The starting design is a helical minibinder of 69 residues that sits mainly against the loops of a bacterial intradiol ring-cleavage dioxygenase domain-containing protein.

Starting design: QSAYEQVVDLLVEYFKGVTPEQVRAHVEEFKEVHGLDERSAQREFFRWVAEHLRNGEQRRRILALVERI

Target: MTASALRLGIALLLLGSAPLLTTAQPACAPTAPDMEGPFYKPGAPTRESTGKGFVVSGTVKSAGSCAPIGAARVEWWQANPRGTYDDEHRGTLVTRSDGTYRFETDPPPPYFGRPPHIHFKVFAPGHRALTTQLYPKPGQTEMTFDLVIVKQ

Backbone model:
């Protein structure tokens, strides 16, 4: 019976406090804020599409705990394919009970000396509002964008 | 040529692929978003753009024109 080997293995795990070999990694680090820019408008309609050809999906999470946040409000806005802002490229959605969200949009153009980008605002009870940006890469048709927000 | 039109031309020069119509449309969207009169929208939008230019000479040149709008 290998019961003695199991107890020894437990003792070795305790002595293995040397897991300090692992790097100190932040658990669910907050998404970095980014500038709002000049074209934010509140009150964008609730929808899951502002165009076709680029899908954004992800999870809204509380920083530190990584707990997903259901019913968080996610707003996005971007330049249209002609390089100007319009109401057709603004949207709002609410995360599912598992904290997930998904929308499809037109790929934002590279324009005004900036790389292609999509602006975001994220709101949830008991958390600081987040304003940030996603930077699609050339040729991508989708990106995962987790939004990690900080408690008030 | 007005100071406003001179800034429009500079932005077309500084930003690859930008048209004068796009610059003017951005000013009008800024005006609507912030509930400003036309002159204030022109000045504040162009100041915002200038403040986000990396090139210091371009920034100074735009800001000098904005003061004349």
């Amino acid at each position: 019976m290998t019961a003695s080997a199991l107890r020894l293995g437990i003792a070795l795990l305790l002595l293995g406090s040397a897991p300090l070999l692992t790097t100190a990694q932040p658990a669910c680090a907050p998404t970095a804020p980014d500038m709002e820019g000049p074209f934010y408008k509140p009150g964008a309609p609730t929808r899951e599409s502002t165009g076709k050809g680029f899908v954004v999906s992800g999870t809204v999470k509380s920083a530190g705990s990584c707990a997903p946040i259901g019913a968080a409000r996610v707003e996005w806005w971007q330049a249209n394919p002609r390089g100007t802002y319009d109401d057709e490229h603004r949207g709002t959605l609410v995360t599912r009970s598992d904290g997930t969200y998904r929308f499809e949009t037109d790929p934002p153009p590279p324009y005004f000396g900036r790389p292609p980008h999509i602006h975001f605002k994220v709101f949830a009870p008991g958390h600081r509002a987040l304003t940030t940006q996603l930077y699609p890469k050339p040729g991508q048709t989708e990106m995962t964008f987790d939004l990690v927000i900080v408690k008030q | 040529q007005s100071a406003y039109e001179q800034v429009v031309d500079l932005l077309v020069e500084y930003f690859k692929g930008v048209t004068p119509e796009q610059v003017r449309a951005h000013v009008e969207e800024f005006k609507e978003v912030h509930g400003l009169d036309e002159r204030s929208a022109q000045r504040e939008f162009f100041r915002w753009v200038a403040e986000h230019l990396r090139n210091g000479e371009q920034r100074r040149r735009i800001l000098a024109l904005v003061e004349r709008i």

The binder's L11, F15 and V18 gather around the target's F112. Helix 2 runs past target P38, F39 and T84, making hydrogen bonds to the target backbone through Q22, H26 and H34, and salt bridges through E29 and E32. From helix 3, F45, W48 and H52 meet the target between M35 and F39.

All structures and binding outcomes here come from computed models of the complex, not from measurement. Each variant carries a binder mutation and is compared with the reference, the best design up to that point.

## Variant 1: H34V

Is H34V positive, negative or null for affinity? Strongly negative, by prediction. In the starting design, binder H34 on helix 2 hydrogen-bonds to the backbone of target P38. A valine side chain cannot make that bond, which may explain the loss, but the variant cannot be placed reliably on the target, so its contacts are unknown.

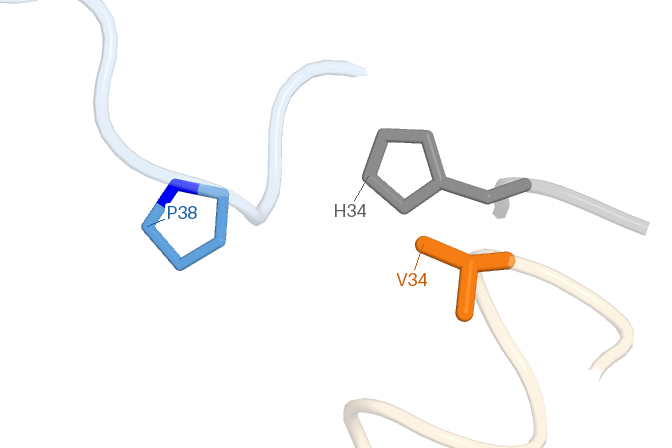
H34V beside target P38, with the old side chain in gray, the new one in orange and the target in blue. Each close-up shows one of several predicted models, with close polar atoms joined by dashes; some don't hold up in repeat predictions, and the text doesn't count them.

## Variant 2: H52L

What does H52L do to complex formation? Complex formation is predicted to be strongly favoured. On binder helix 3, histidine rests against target M35, whereas leucine only grazes target F112. Elsewhere, binder F30 and V33 gain contact with target F39, and binder V49 with target F112. The nonpolar leucine may help the helices settle against these rings. H52L is carried forward in the new reference.

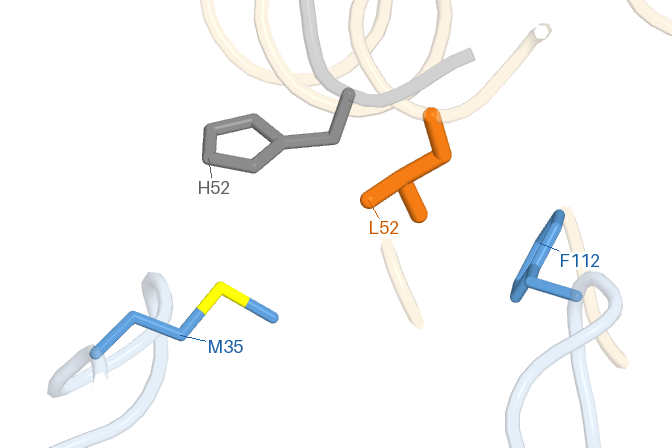
H52L with target M35 and F112.

## Variant 3: W48T

Does W48T disrupt association with the target? Yes, severe disruption is predicted. Binder W48 on helix 3 lies against target P38, and the threonine variant has no dependable modelled position. Proline rings pair well with broad aromatic faces, and the small, polar threonine probably cannot replace that surface.

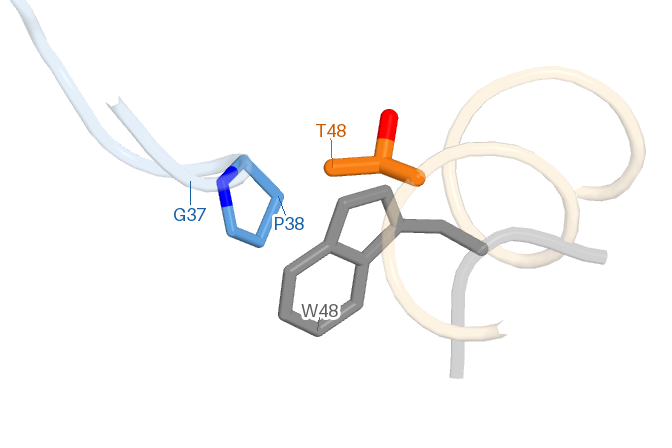
W48T with target G37 and P38.

## Variant 4: E29R

How does E29R rate as a change to binding? Harmful, the prediction says. Binder E29 on helix 2 touches target F39 and Y85 and forms a salt bridge with R90, despite the target's acidic D87 nearby. Arginine keeps the aromatic contacts, reaches target D86 and pairs with D87, but brings positive charge close to target K41 and R90. Binder V33 also loses contact with target F39 and K41. These costs appear to outweigh the new salt bridge.

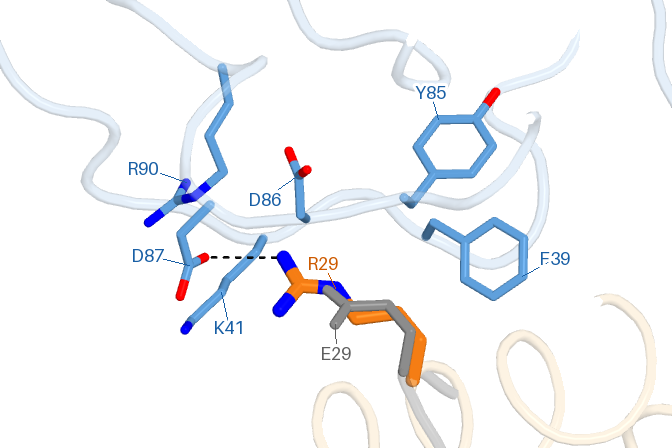
E29R among target F39, K41, Y85, D86, D87 and R90.

## Variant 5: F15W

How would F15W change engagement with the target? It is expected to weaken engagement. Binder F15, in the loop after helix 1, leans on target F112. Tryptophan touches both F112 and neighbouring G113, but binder V49 loses its contact with F112. The larger ring may disturb the way other side chains fit around this target residue.

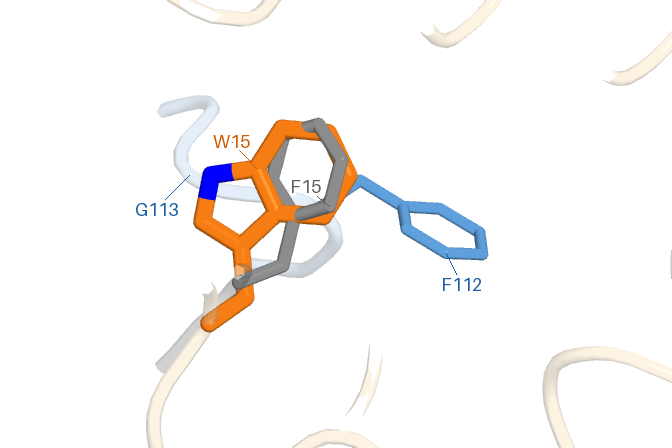
F15W with target F112 and G113.

## Variant 6: V18W

Is binding preserved in the V18W variant? No, predicted binding is greatly reduced. Both side chains reach target F112 from the binder loop. Binder H26 gains a hydrogen bond to target Y111 and binder F45 meets target P38, while binder A25 and E29 draw away from target T84 and D87, respectively. These scattered changes suggest that the binder shifts to accommodate the bulk.

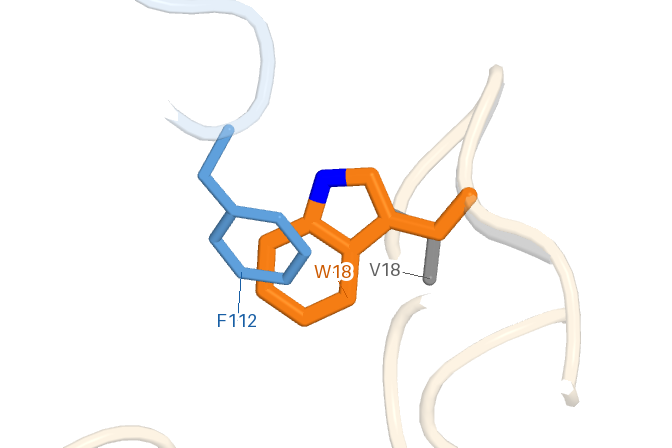
V18W beside target F112, with the old binder superimposed on the new pose.

## Variant 7: H34Y

Is the effect of H34Y on affinity positive, negative or null? The computed effect is strongly negative. The mutation removes the histidine that bonds to the backbone of target P38, and no trustworthy bound arrangement emerges. Tyrosine is aromatic and can hydrogen-bond, yet fares like valine, so the site probably depends on histidine's particular size and geometry.

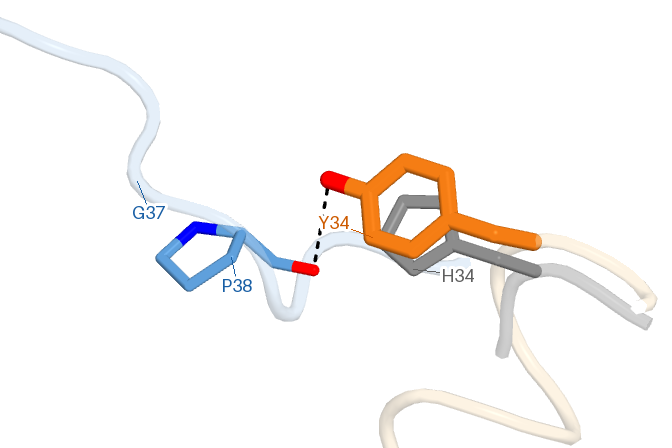
H34Y with target G37 and P38.

## Variant 8: V18L

What happens to complex formation with V18L? It is predicted to be strongly disfavoured. Leucine keeps valine's contact with target F112, and binder H26 gains a hydrogen bond to target Y111. However, binder Q22 loses its bond to the backbone of target R82, and binder A25 leaves target T84. As with tryptophan, extra bulk in this loop seems to displace helix 2.

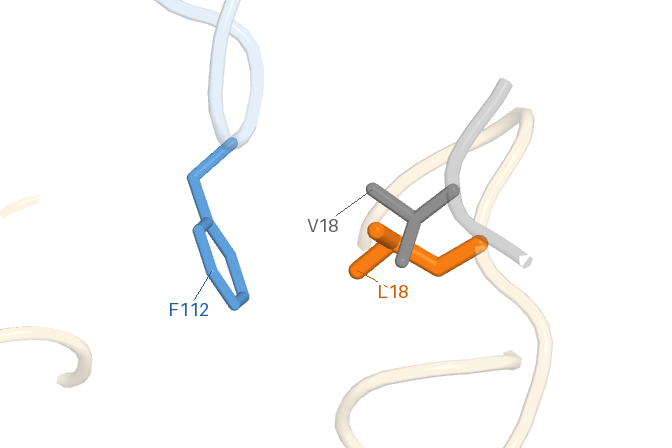
V18L beside target F112.

## Variant 9: H26P

Does H26P disrupt the binder's association with the target? Yes, modelled association is badly disrupted. Binder H26 nestles among target F39, T84, Y111 and F112 and hydrogen-bonds to the backbone of G83. Proline loses the bond, merely brushes F39 and Y111, and may also distort helix 2. New contacts from binder F45 to target P38 and binder W48 to target M35 do not compensate.

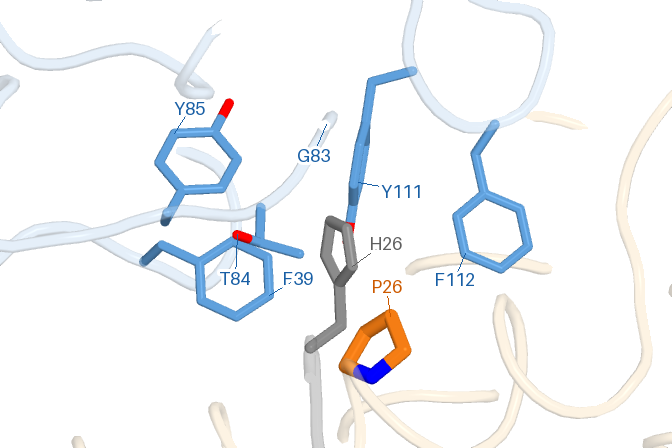
H26P among target F39, G83, T84, Y85, Y111 and F112.

## Variant 10: E32N

Is E32N beneficial, harmful or neutral for binding? About neutral, by prediction, so the reference keeps E32. This helix 2 glutamate forms a salt bridge with target K41 but also lies near the like charge of target D87. Asparagine makes no lasting contact with the target. Losing an attraction and a repulsion together may leave the balance much the same.

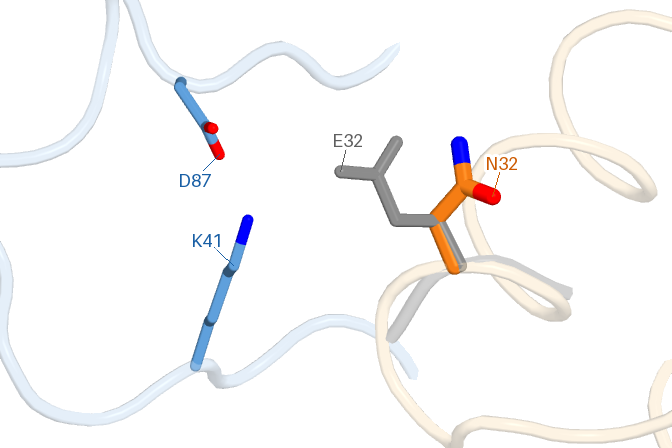
E32N with target K41 and D87.

## Variant 11: V23K

How would V23K alter the binder's engagement? It greatly weakens predicted engagement. Valine and lysine both touch target F112 from helix 2, but in the variant binder V33 loses contact with target F39. A likely cost is placing a long, charged side chain in the nonpolar cluster around F112.

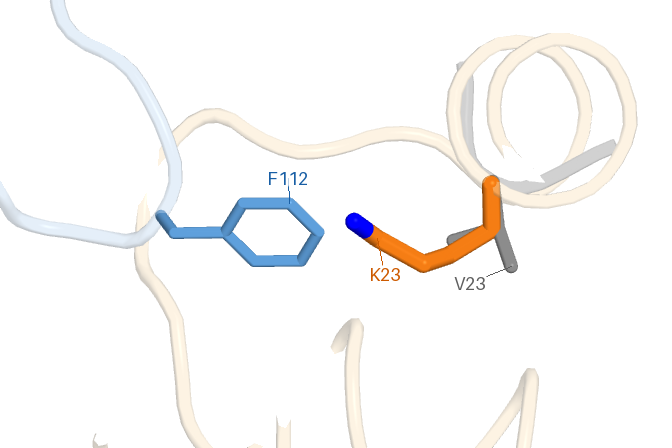
V23K beside target F112.

## Variant 12: E29K

Does the E29K variant preserve binding? No, computed binding falls sharply. Lysine still lies against target F39 and Y85, but loses the salt bridge to R90 and, unlike arginine, forms none with D87. Binder W48 gains contact with target Y111, while binder A25 parts from target T84. Both charge reversals point to the value of an acid facing target R90.

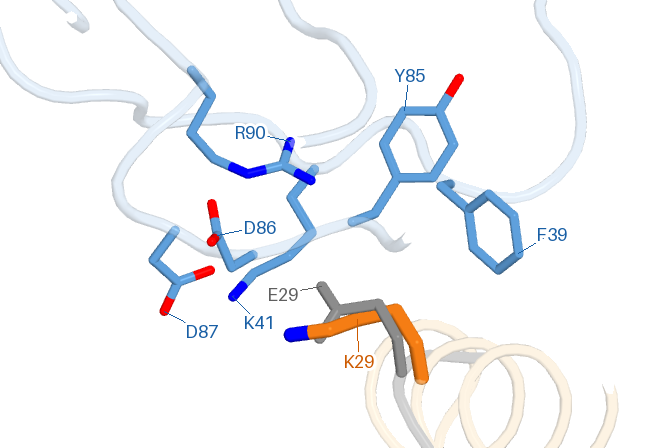
E29K among target F39, K41, Y85, D86, D87 and R90.

## Variant 13: Q22I

Is Q22I positive, negative or null for affinity? The predicted effect is positive. Binder Q22, early in helix 2, touches target T84 and hydrogen-bonds to the backbone of target R82. Isoleucine gives up the bond, keeps T84 and reaches target F112. Extending the nonpolar cover over that ring appears to be worth more than the polar contact. Q22I joins H52L in the reference.

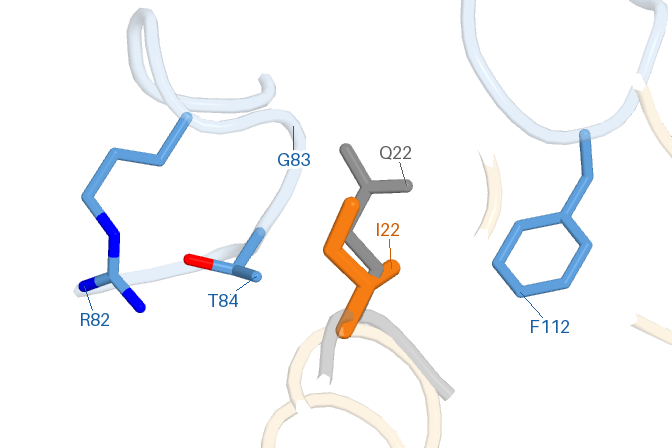
Q22I with target R82, G83, T84 and F112.

## Variant 14: F15L

How does complex formation respond to F15L? It is predicted to be disfavoured. In the current reference, binder F15 spans target F112 and G113, whereas leucine reaches only F112. Since the larger tryptophan also loses ground, phenylalanine seems to offer a suitable size and shape for this loop position.

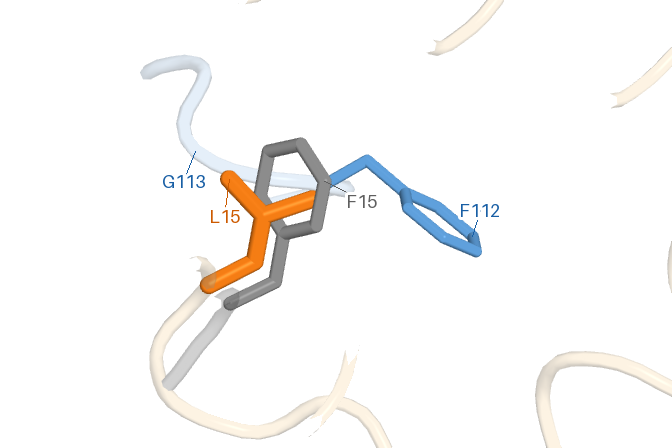
F15L with target F112 and G113.

## Variant 15: E32Y

Does E32Y disrupt association? Yes, association is expected to suffer. Tyrosine replaces the salt bridge to target K41 with hydrogen bonds to K41 and D87, and lies along K41. These contacts do not readily explain the loss. Because asparagine is tolerated here without the salt bridge, the bulky ring is the more plausible cause.

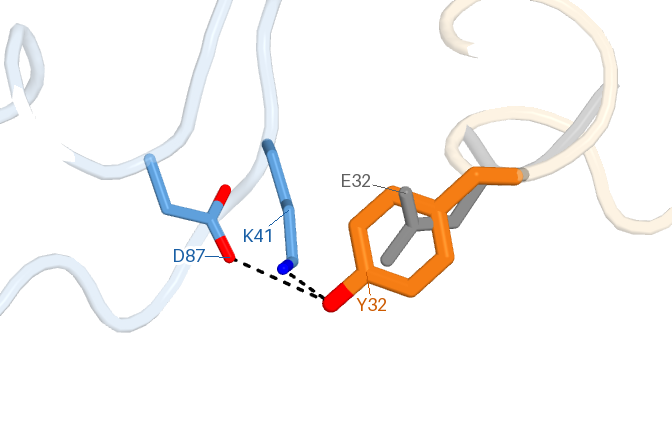
E32Y with target K41 and D87.

## Variant 16: H26N

How does H26N rate as a change to binding? Highly beneficial, according to the prediction. Asparagine retains histidine's hydrogen bond to the backbone of target G83 and adds bonds to target T84 and Y111, staying snug against both. It no longer touches target F39 or F112, and binder I22 loses contact with target T84. The compact amide, both a donor and an acceptor, seems to match this polar site better than a ring does. H26N is carried into the reference.

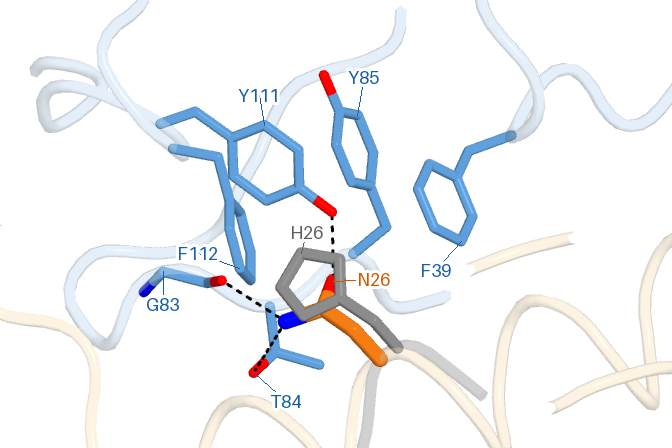
H26N among target F39, G83, T84, Y85, Y111 and F112.

## Variant 17: A25H

How would A25H change engagement with the target? It leaves modelled engagement essentially unchanged. Alanine and histidine both rest against target T84 from helix 2. The larger side chain finds no new partner, which may be why it adds little, and the reference keeps A25.

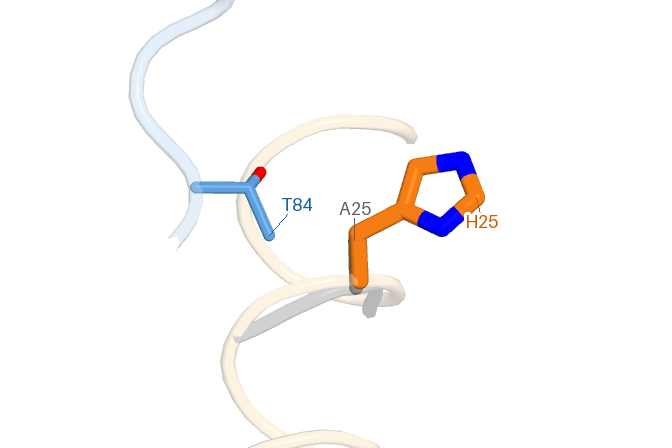
A25H beside target T84.

## The best design and what the target wants

The best design in the series combines H52L, Q22I and H26N. Its predicted binding is far better than that of the starting design, and its interface is modelled with confidence.

Best design: QSAYEQVVDLLVEYFKGVTPEIVRANVEEFKEVHGLDERSAQREFFRWVAELLRNGEQRRRILALVERI

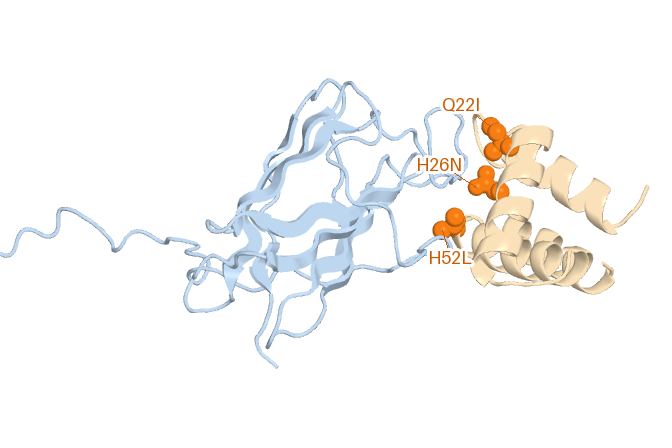
The whole final complex, with the target in pale blue, the binder in pale orange and side chains that differ from the start as orange spheres.

The predictions favour a closely fitted nonpolar cradle for target F112, built from binder F15, V18, I22, F45 and V49. Phenylalanine is preferred at position 15, the compact valine at 18 and isoleucine over glutamine at 22. Around target P38 and F39, they favour keeping the broad ring of binder W48 and the backbone hydrogen bond from binder H34, with F30 and V33 adding nonpolar contact. Leucine is preferred to histidine at binder position 52, where it ends up against target R114, though its benefit may be indirect.

At the polar sites, the predictions favour asparagine at binder position 26, bonding to target G83, T84 and Y111, and glutamate at 29, facing target R90. Binder position 25 tolerates histidine and 32 tolerates asparagine, without clear gain. The changes to avoid in the binder, on these predictions, are extra bulk at 18, lysine at 23, proline at 26, positive charge at 29, tyrosine at 32, valine or tyrosine at 34, and a small polar side chain at 48.